Q: The target is a MobC family plasmid mobilization relaxosome protein from Acetobacteraceae.

Target sequence: MSDWKQIKVRMPEDYFIKAKLYAKDKKVFLSELCRLSLYDYMHNGEHIGPQLNAIRRELSAIGNNINQIARHLNSGQDAELTDDIKDKLEDMRIDLKRVLKKTWH

Starting binder: SKKKKKKRKELAEYILDMLDEIIEEFEEMDDDDDEEAKEKKKEIVKAYKKYRKKVLSKPEKSILKVALKLFEFLAVSISFYIFFLILSSKN

This is the structural model for those sequences.
Amino acid sequence: MSDWKQIKVRMPEDYFIKAKLYAKDKKVFLSELCRLSLYDYMHNGEHIGPQLNAIRRELSAIGNNINQIARHLNSGQDAELTDDIKDKLEDMRIDLKRVLKKTWH
Amino acid sequence: SKKKKKKRKELAEYILDMLDEIIEEFEEMDDDDDEEAKEKKKEIVKAYKKYRKKVLSKPEKSILKVALKLFEFLAVSISFYIFFLILSSKN
């Protein structure tokens, strides 16, 4: 079991709903959004160099591709492995591998 | 139809093969001899293997969605792990 600790954070209901919807839109759990935001604030709002910004961009690109594939599947069209879906999956693979490589500096 | 069902399963297997390669690279990644990072890595790998085992047993209608959710899980988990490493090295 890891050394993770819990904190309890209270906020106005309308702000909580907005934060929850924002986290859903960005494809992260609300708790992960809170951790990232706290880390960012503790470093004076600097996004801790270009590496963290690049990772955010790669995650956003992956999320966009996932959404596009999901919309294709939900539209009632056949879930076939088309060249377009293969291209999106390959883009996602490349993006995630870039995220991996940024930690070996 | 059977043809559509077979294609959906094949696409899900394609996604899982990509993710298996990525998880292997993640396991080999340097954790800077940080014991907390080693534990976080193990937890992510364990969770991936647990969910991966269940993907191909899902109904044909949902199998692709579940495979994509697993991709999303791994992408987010690895990204936060890397955030942790970067923030820990900035002490």

A: All structures and effects on binding here are computed estimates, and none has been tested experimentally.

Q: Y14, in the binder's first helix, rests against target L89. Is Y14E predicted to harm binding?

A: No, it looks neutral, and the start remains the working design. The glutamate leaves L89 and forms a salt bridge with target K86, which may offset the lost hydrophobic contact.

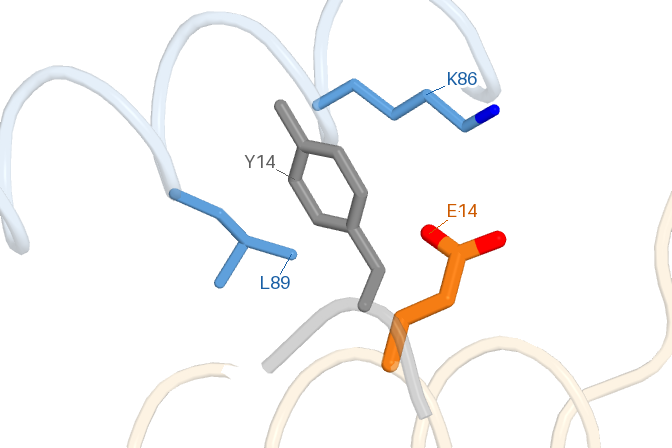
Y14E beside target K86 and L89, with the old side chain gray, the new one orange and target residues blue. Throughout, dashed lines are the polar contacts of just the one model drawn; the discussion ignores those that don't recur across predictions.

Q: In the third helix, binder L68 meets target I69. Does L68F show enhanced predicted affinity over the working design?

A: No, greatly diminished, with no dependable bound arrangement. Phenylalanine is still hydrophobic, so the trouble may be fitting a broad, rigid ring in place of leucine.

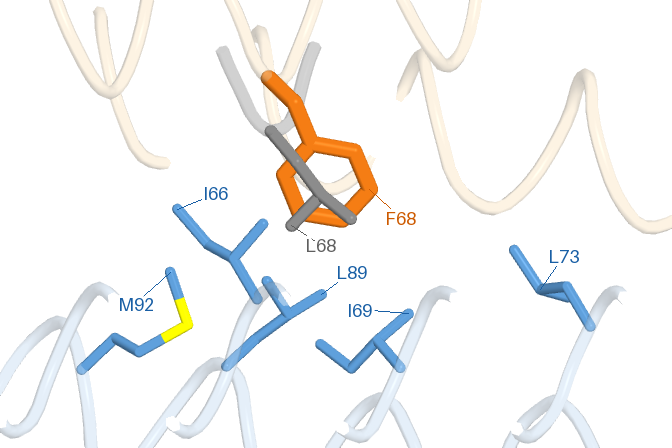
L68F with target I66, I69, L73, L89 and M92.

Q: Binder K4 forms a salt bridge with target D78, while F26 and S79 touch target L100 and L59. Would a K4S, F26I, S79L mutant be expected to bind less well?

A: Yes, less well, and its placement is uncertain. Losing the charge, removing the ring or crowding the serine's space could each contribute.

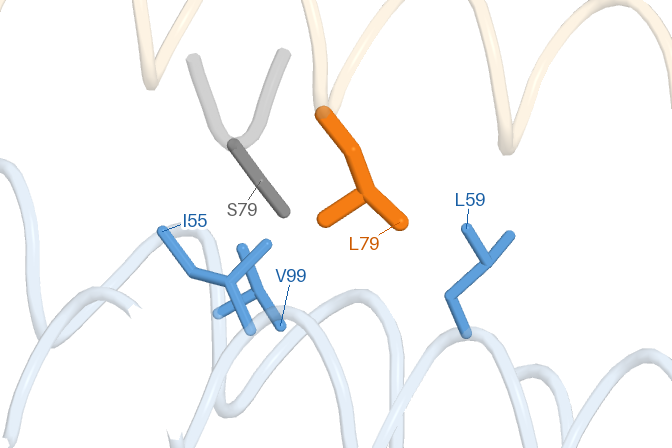
S79L with target I55, L59 and V99.

Q: M18, in the binder's first helix, lies against target L89 and R93. Will M18S let it engage more strongly in the model?

A: No, less strongly, without a reliable pose. Serine is probably too short and polar to cover the leucine and the hydrocarbon stem of the arginine.

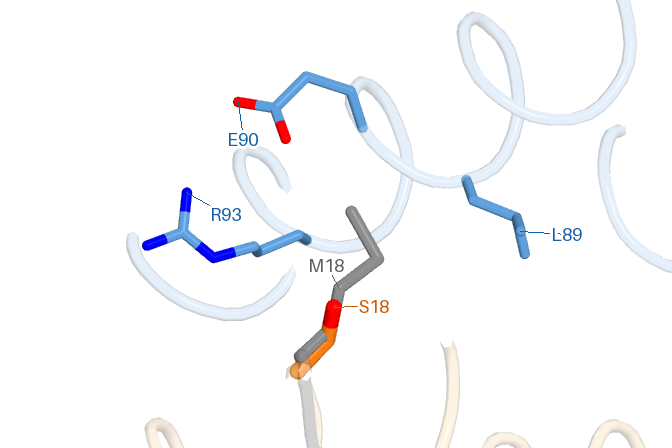
M18S with target L89, E90 and R93.

Q: Binder E43, in the second helix, has no lasting target contact. V76 grazes target L59, and L87 brushes target H43, I48 and L52. Are E43G, V76A and L87A together predicted to be deleterious?

A: Yes, and the modelled complex becomes uncertain. Glycine may loosen the helix, and the alanines offer less hydrophobic surface, but these effects cannot be separated.

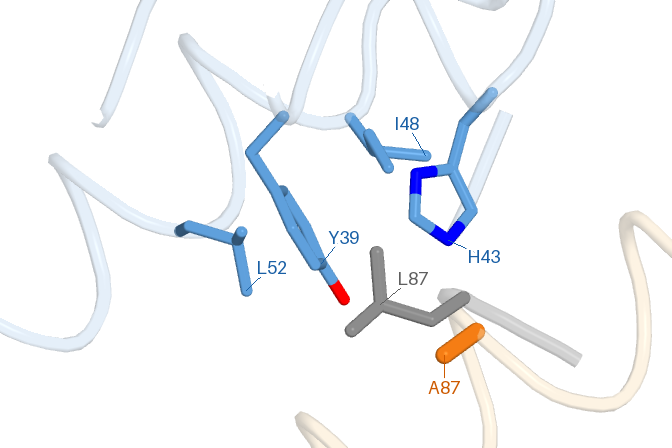
L87A with target Y39, H43, I48 and L52.

Q: Binder I22, in the first helix, contacts target L96. Does I22V enhance computed affinity?

A: No, it diminishes it. Valine still reaches L96, though binder A75 loses its contact with that residue. Being a methyl group shorter, valine may fill this hydrophobic spot less snugly.

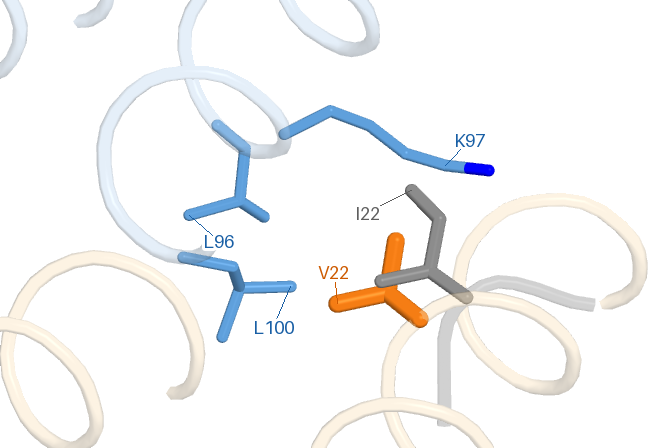
I22V with target L96, K97 and L100.

Q: Binder F71 sits against target I62, M92 and L96. Would F71Y, combined with I22T beside target L96 and L87R at the light contact near target I48, weaken predicted binding?

A: Yes, by a large margin, leaving no trustworthy pose. All three mutations bring polar or charged groups to hydrophobic surfaces, where shedding water is likely costly. None can be blamed individually.

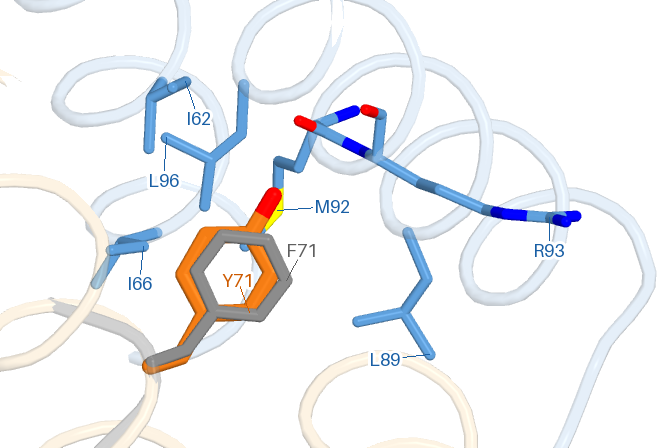
F71Y, with the mutant overlaid on the earlier design's pose, among target I62, M92 and L96.

Q: Binder I22, L64 and L68 touch target L96, L73 and I69, respectively. Will I22Y, L64M and L68D strengthen the modelled interaction?

A: No, it is much weaker, and the binder's position is unresolved. An aspartate against isoleucine is a plausible cause, although tyrosine's bulk or methionine's different shape could also matter.

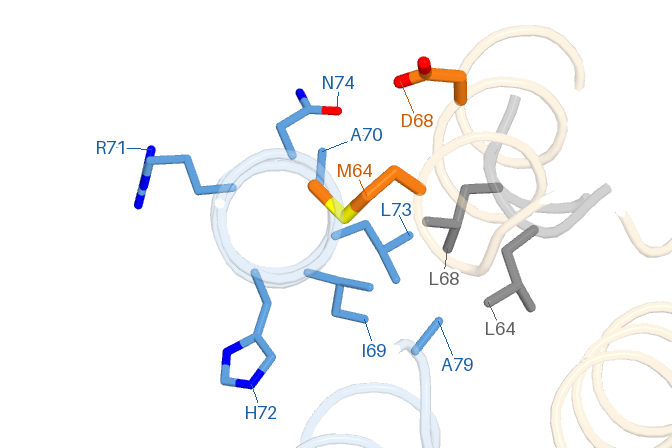
L68D and L64M, with the mutant overlaid on the earlier design's pose, near target I69, A70 and L73.

Q: Binder K4 pairs with target D78, K40 in the second helix makes no steady contact, and I78 meets target L100. Is K4M, K40I, I78L deleterious to predicted binding?

A: Yes, deleterious, with no clear docking. Methionine cannot form the salt bridge, and leucine branches differently from isoleucine, but either explanation is tentative.

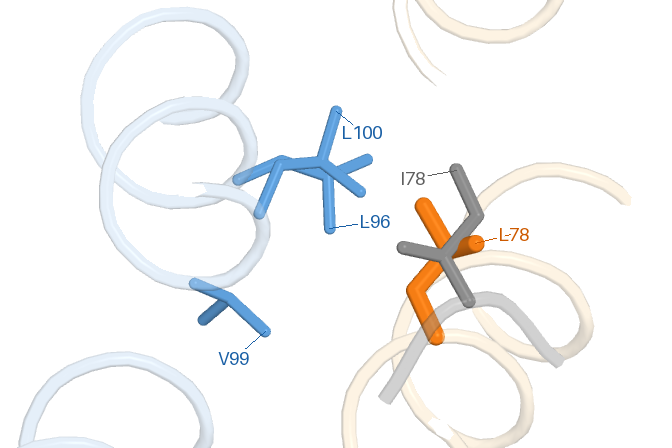
I78L with target L96, V99 and L100.

Q: Along the binder's third helix, A75 touches target I62 and L96, F80 has no stable target partner, and I86 meets target I48 and L52. Does A75M, F80E, I86V enhance expected affinity?

A: No, it is diminished, and the pose is unreliable. Methionine may overfill the alanine's space, valine may fall short of its partners, or the new charge may disturb the binder itself.

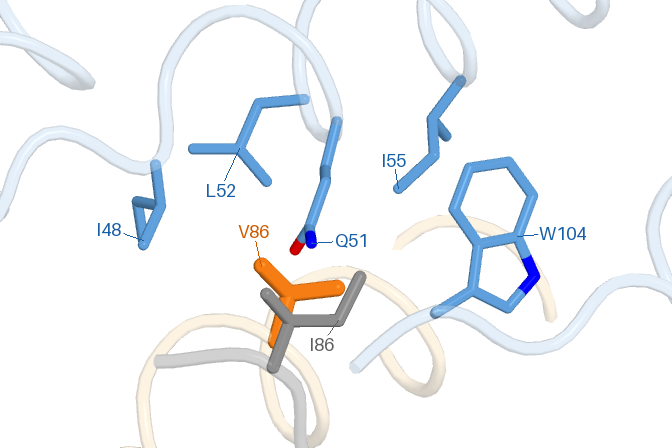
I86V with target I48, Q51, L52, I55 and W104.

Q: Binder L64, L68 and F71 cover a stretch from target L73 through I69 to I62, M92 and L96. Would L64G, L68M and F71Y bind less well in the prediction?

A: Yes, far less well, with no settled complex. Removing a side chain, reshaping another and adding a hydroxyl probably disrupt this continuous hydrophobic patch. The share of each is unknown.

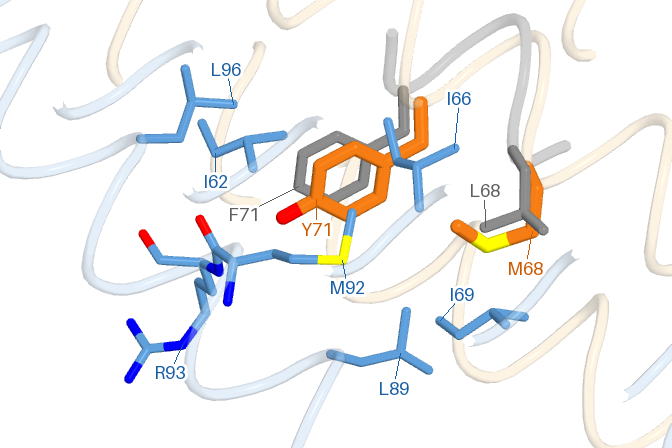
F71Y and L68M with target I62, I66, I69, M92 and L96.

Q: Binder L64 contacts target L73, A75 contacts I62 and L96, and S79 contacts L59. Will L64I, A75L and S79V give stronger predicted engagement?

A: No, weaker, and the arrangement is doubtful. As with the earlier mutants that enlarge position 75 or 79, larger side chains may hold the helices apart, though neither position is changed alone.

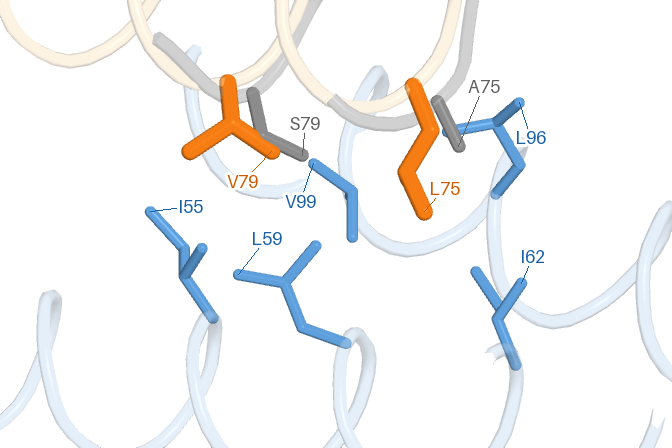
A75L and S79V with target I55, L59, I62, L96 and V99.

Q: Further along that helix, binder I82 nestles against target I55, V99 and T103. Is I82V predicted to be deleterious?

A: No, it is advantageous, and this becomes the working design. Valine keeps the same partners, and binder L11 gains contact with target K86. A smaller side chain may let the helix settle better, but the contacts alone do not explain the gain.

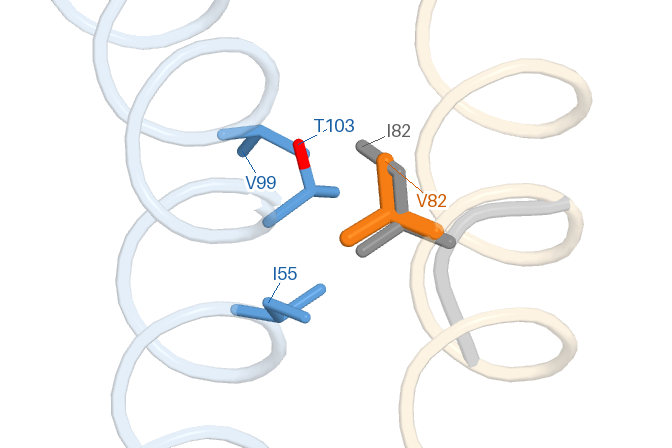
I82V, with the old binder overlaid on the new pose, beside target I55, V99 and T103.

Q: K7, near the binder's N-terminus, has no consistent target contact. Does adding K7N enhance computed affinity?

A: No, it is diminished. Asparagine just brushes target A79, and binder I86 gains target Q51, which hardly accounts for a decline. Asparagine's poorer helix-forming tendency or the lost positive charge near acidic target residues might.

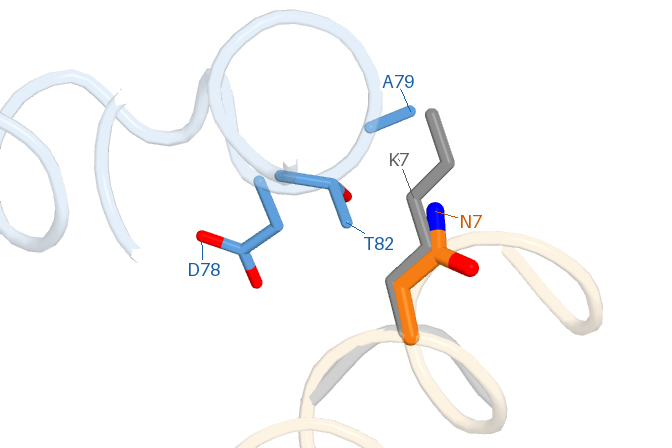
K7N, with the old binder overlaid on the new pose, near target D78, A79 and T82.

Q: Binder I15 touches target L89, M18 touches L89 and R93, and K65 in the third helix only skims target N74. Would I15A, M18I and K65W be expected to bind less well?

A: No, far better, and all three join I82V in the working design. A15 and I18 keep their predecessors' partners, while W65 lies against target A70 and L73. Binder K4 now forms a salt bridge with target E80, though binder E72 loses target I66, and binder A75 and I78 lose target L96. Tryptophan plausibly extends the hydrophobic interface while the other mutations refine the fit, but no mutant separates their contributions.

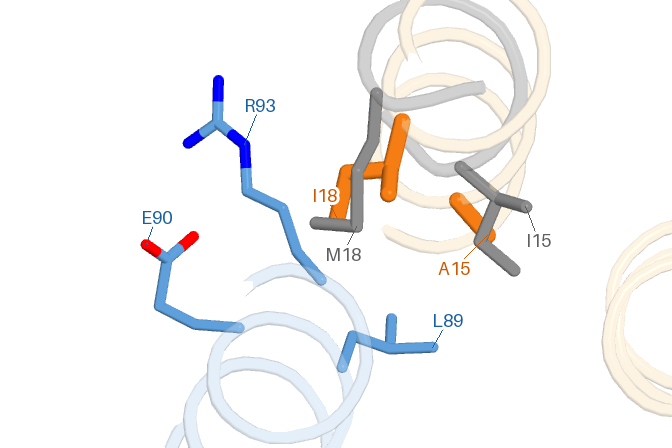
M18I and I15A with target L89, E90 and R93.

Q: Binder D32, in a loop, sits at the fringe of target K102. Will D32E strengthen modelled binding?

A: No, binding is about the same, so it is not kept. Glutamate preserves the charge but finds no steady partner, suggesting that this contact matters little.

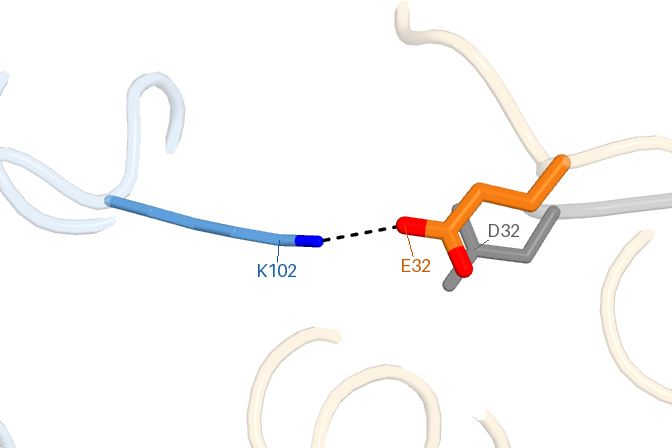
D32E near target K102.

Q: Binder K4 now touches target A79 and pairs with E80, I18 lies on target L89 and R93, and I78 on target L100. Is K4R, I18Y, I78L predicted to hurt binding?

A: Yes, severely. Y18 adds target E90 and L78 adds target L96, but R4 lacks the salt bridge, binder Y14 loses its hydrogen bond to target E90, and binder L68 leaves target A70. The bulky tyrosine may displace neighboring contacts, although it is not tested alone.

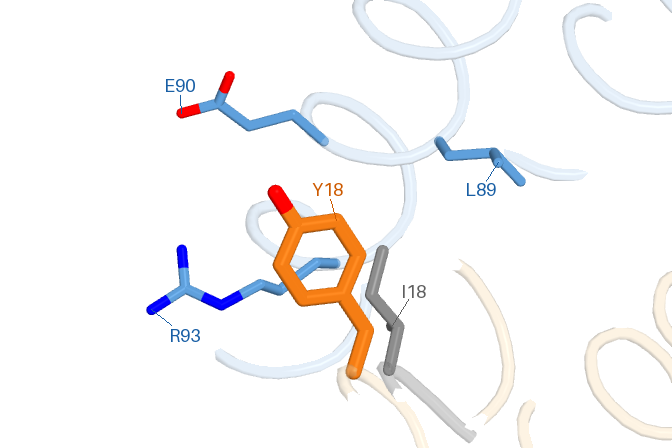
I18Y with target L89, E90 and R93.

Q: Binder K4 has those same partners, M29 in the loop touches target L100, and L74 in the third helix grazes target L96. Does K4R, M29S, L74F enhance predicted affinity?

A: No, it is diminished. Here R4 keeps the salt bridge and adds a hydrogen bond to the backbone of target G76, while F74 still only grazes L96. S29 loses hold of the target, and binder E21 and I22 lose packing against target K97. The lost packing may outweigh the new hydrogen bond.

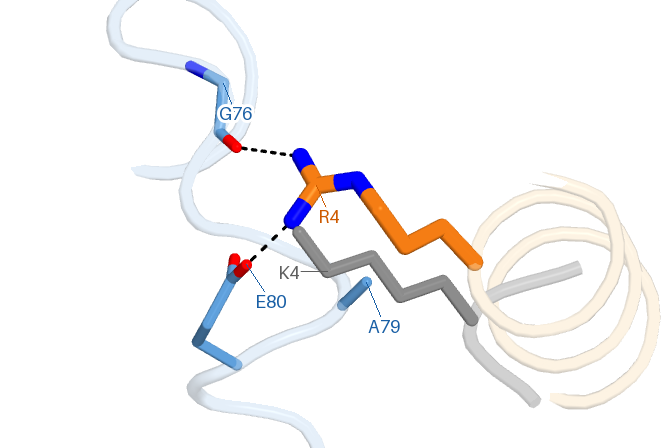
K4R with target G76, A79 and E80.

Q: Which design comes out best overall?

A: The one carrying I15A, M18I, K65W and I82V. It is predicted to bind far better than the start, with a confidently modelled interface.

Its sequence: SKKKKKKRKELAEYALDILDEIIEEFEEMDDDDDEEAKEKKKEIVKAYKKYRKKVLSKPEKSILWVALKLFEFLAVSISFYVFFLILSSKN

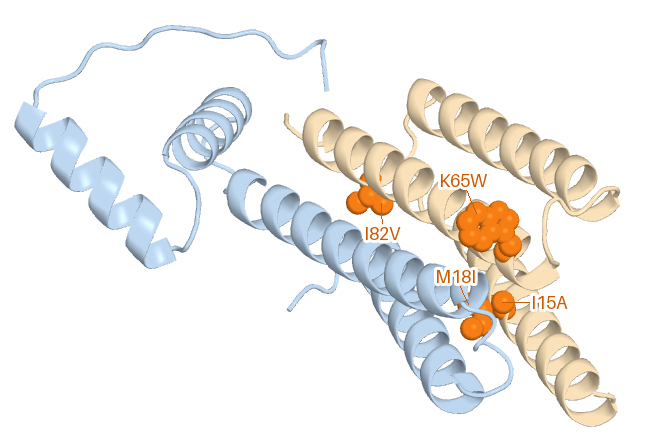
The whole final complex, with the target pale blue, the binder pale orange and side chains that differ from the start as orange spheres.

Q: What does this target want from a binder?

A: The predictions favor two helices presenting closely fitted hydrophobic side chains. On the first, binder L11, A15, I18, I22 and F26 follow the target from I85 through L89 and L96 to L100. On the third, L64, W65 and L68 cover target I69, A70 and L73, while F71 meets target L89, M92 and L96. Binder I78 adds to the cover on target L100, and V82, F83 and I86 reach target I55, L52 and I48.

Size appears to matter in both directions. The models prefer leucine to phenylalanine at binder position 68, isoleucine to valine at 22, and valine to isoleucine at 82. Small residues at 75 and 79 and tryptophan at 65 also seem favored, though that evidence comes from combined mutations.

Charges sit at the edges, where binder K4 and R8 pair with target E80 and D78, and binder E21 and E25 face target R93, K97 and K101. Positions 14 and 32 tolerate glutamate. The predictions argue against polar groups at 18, 22, 68 and 71, and against adding bulk where the helices already fit closely.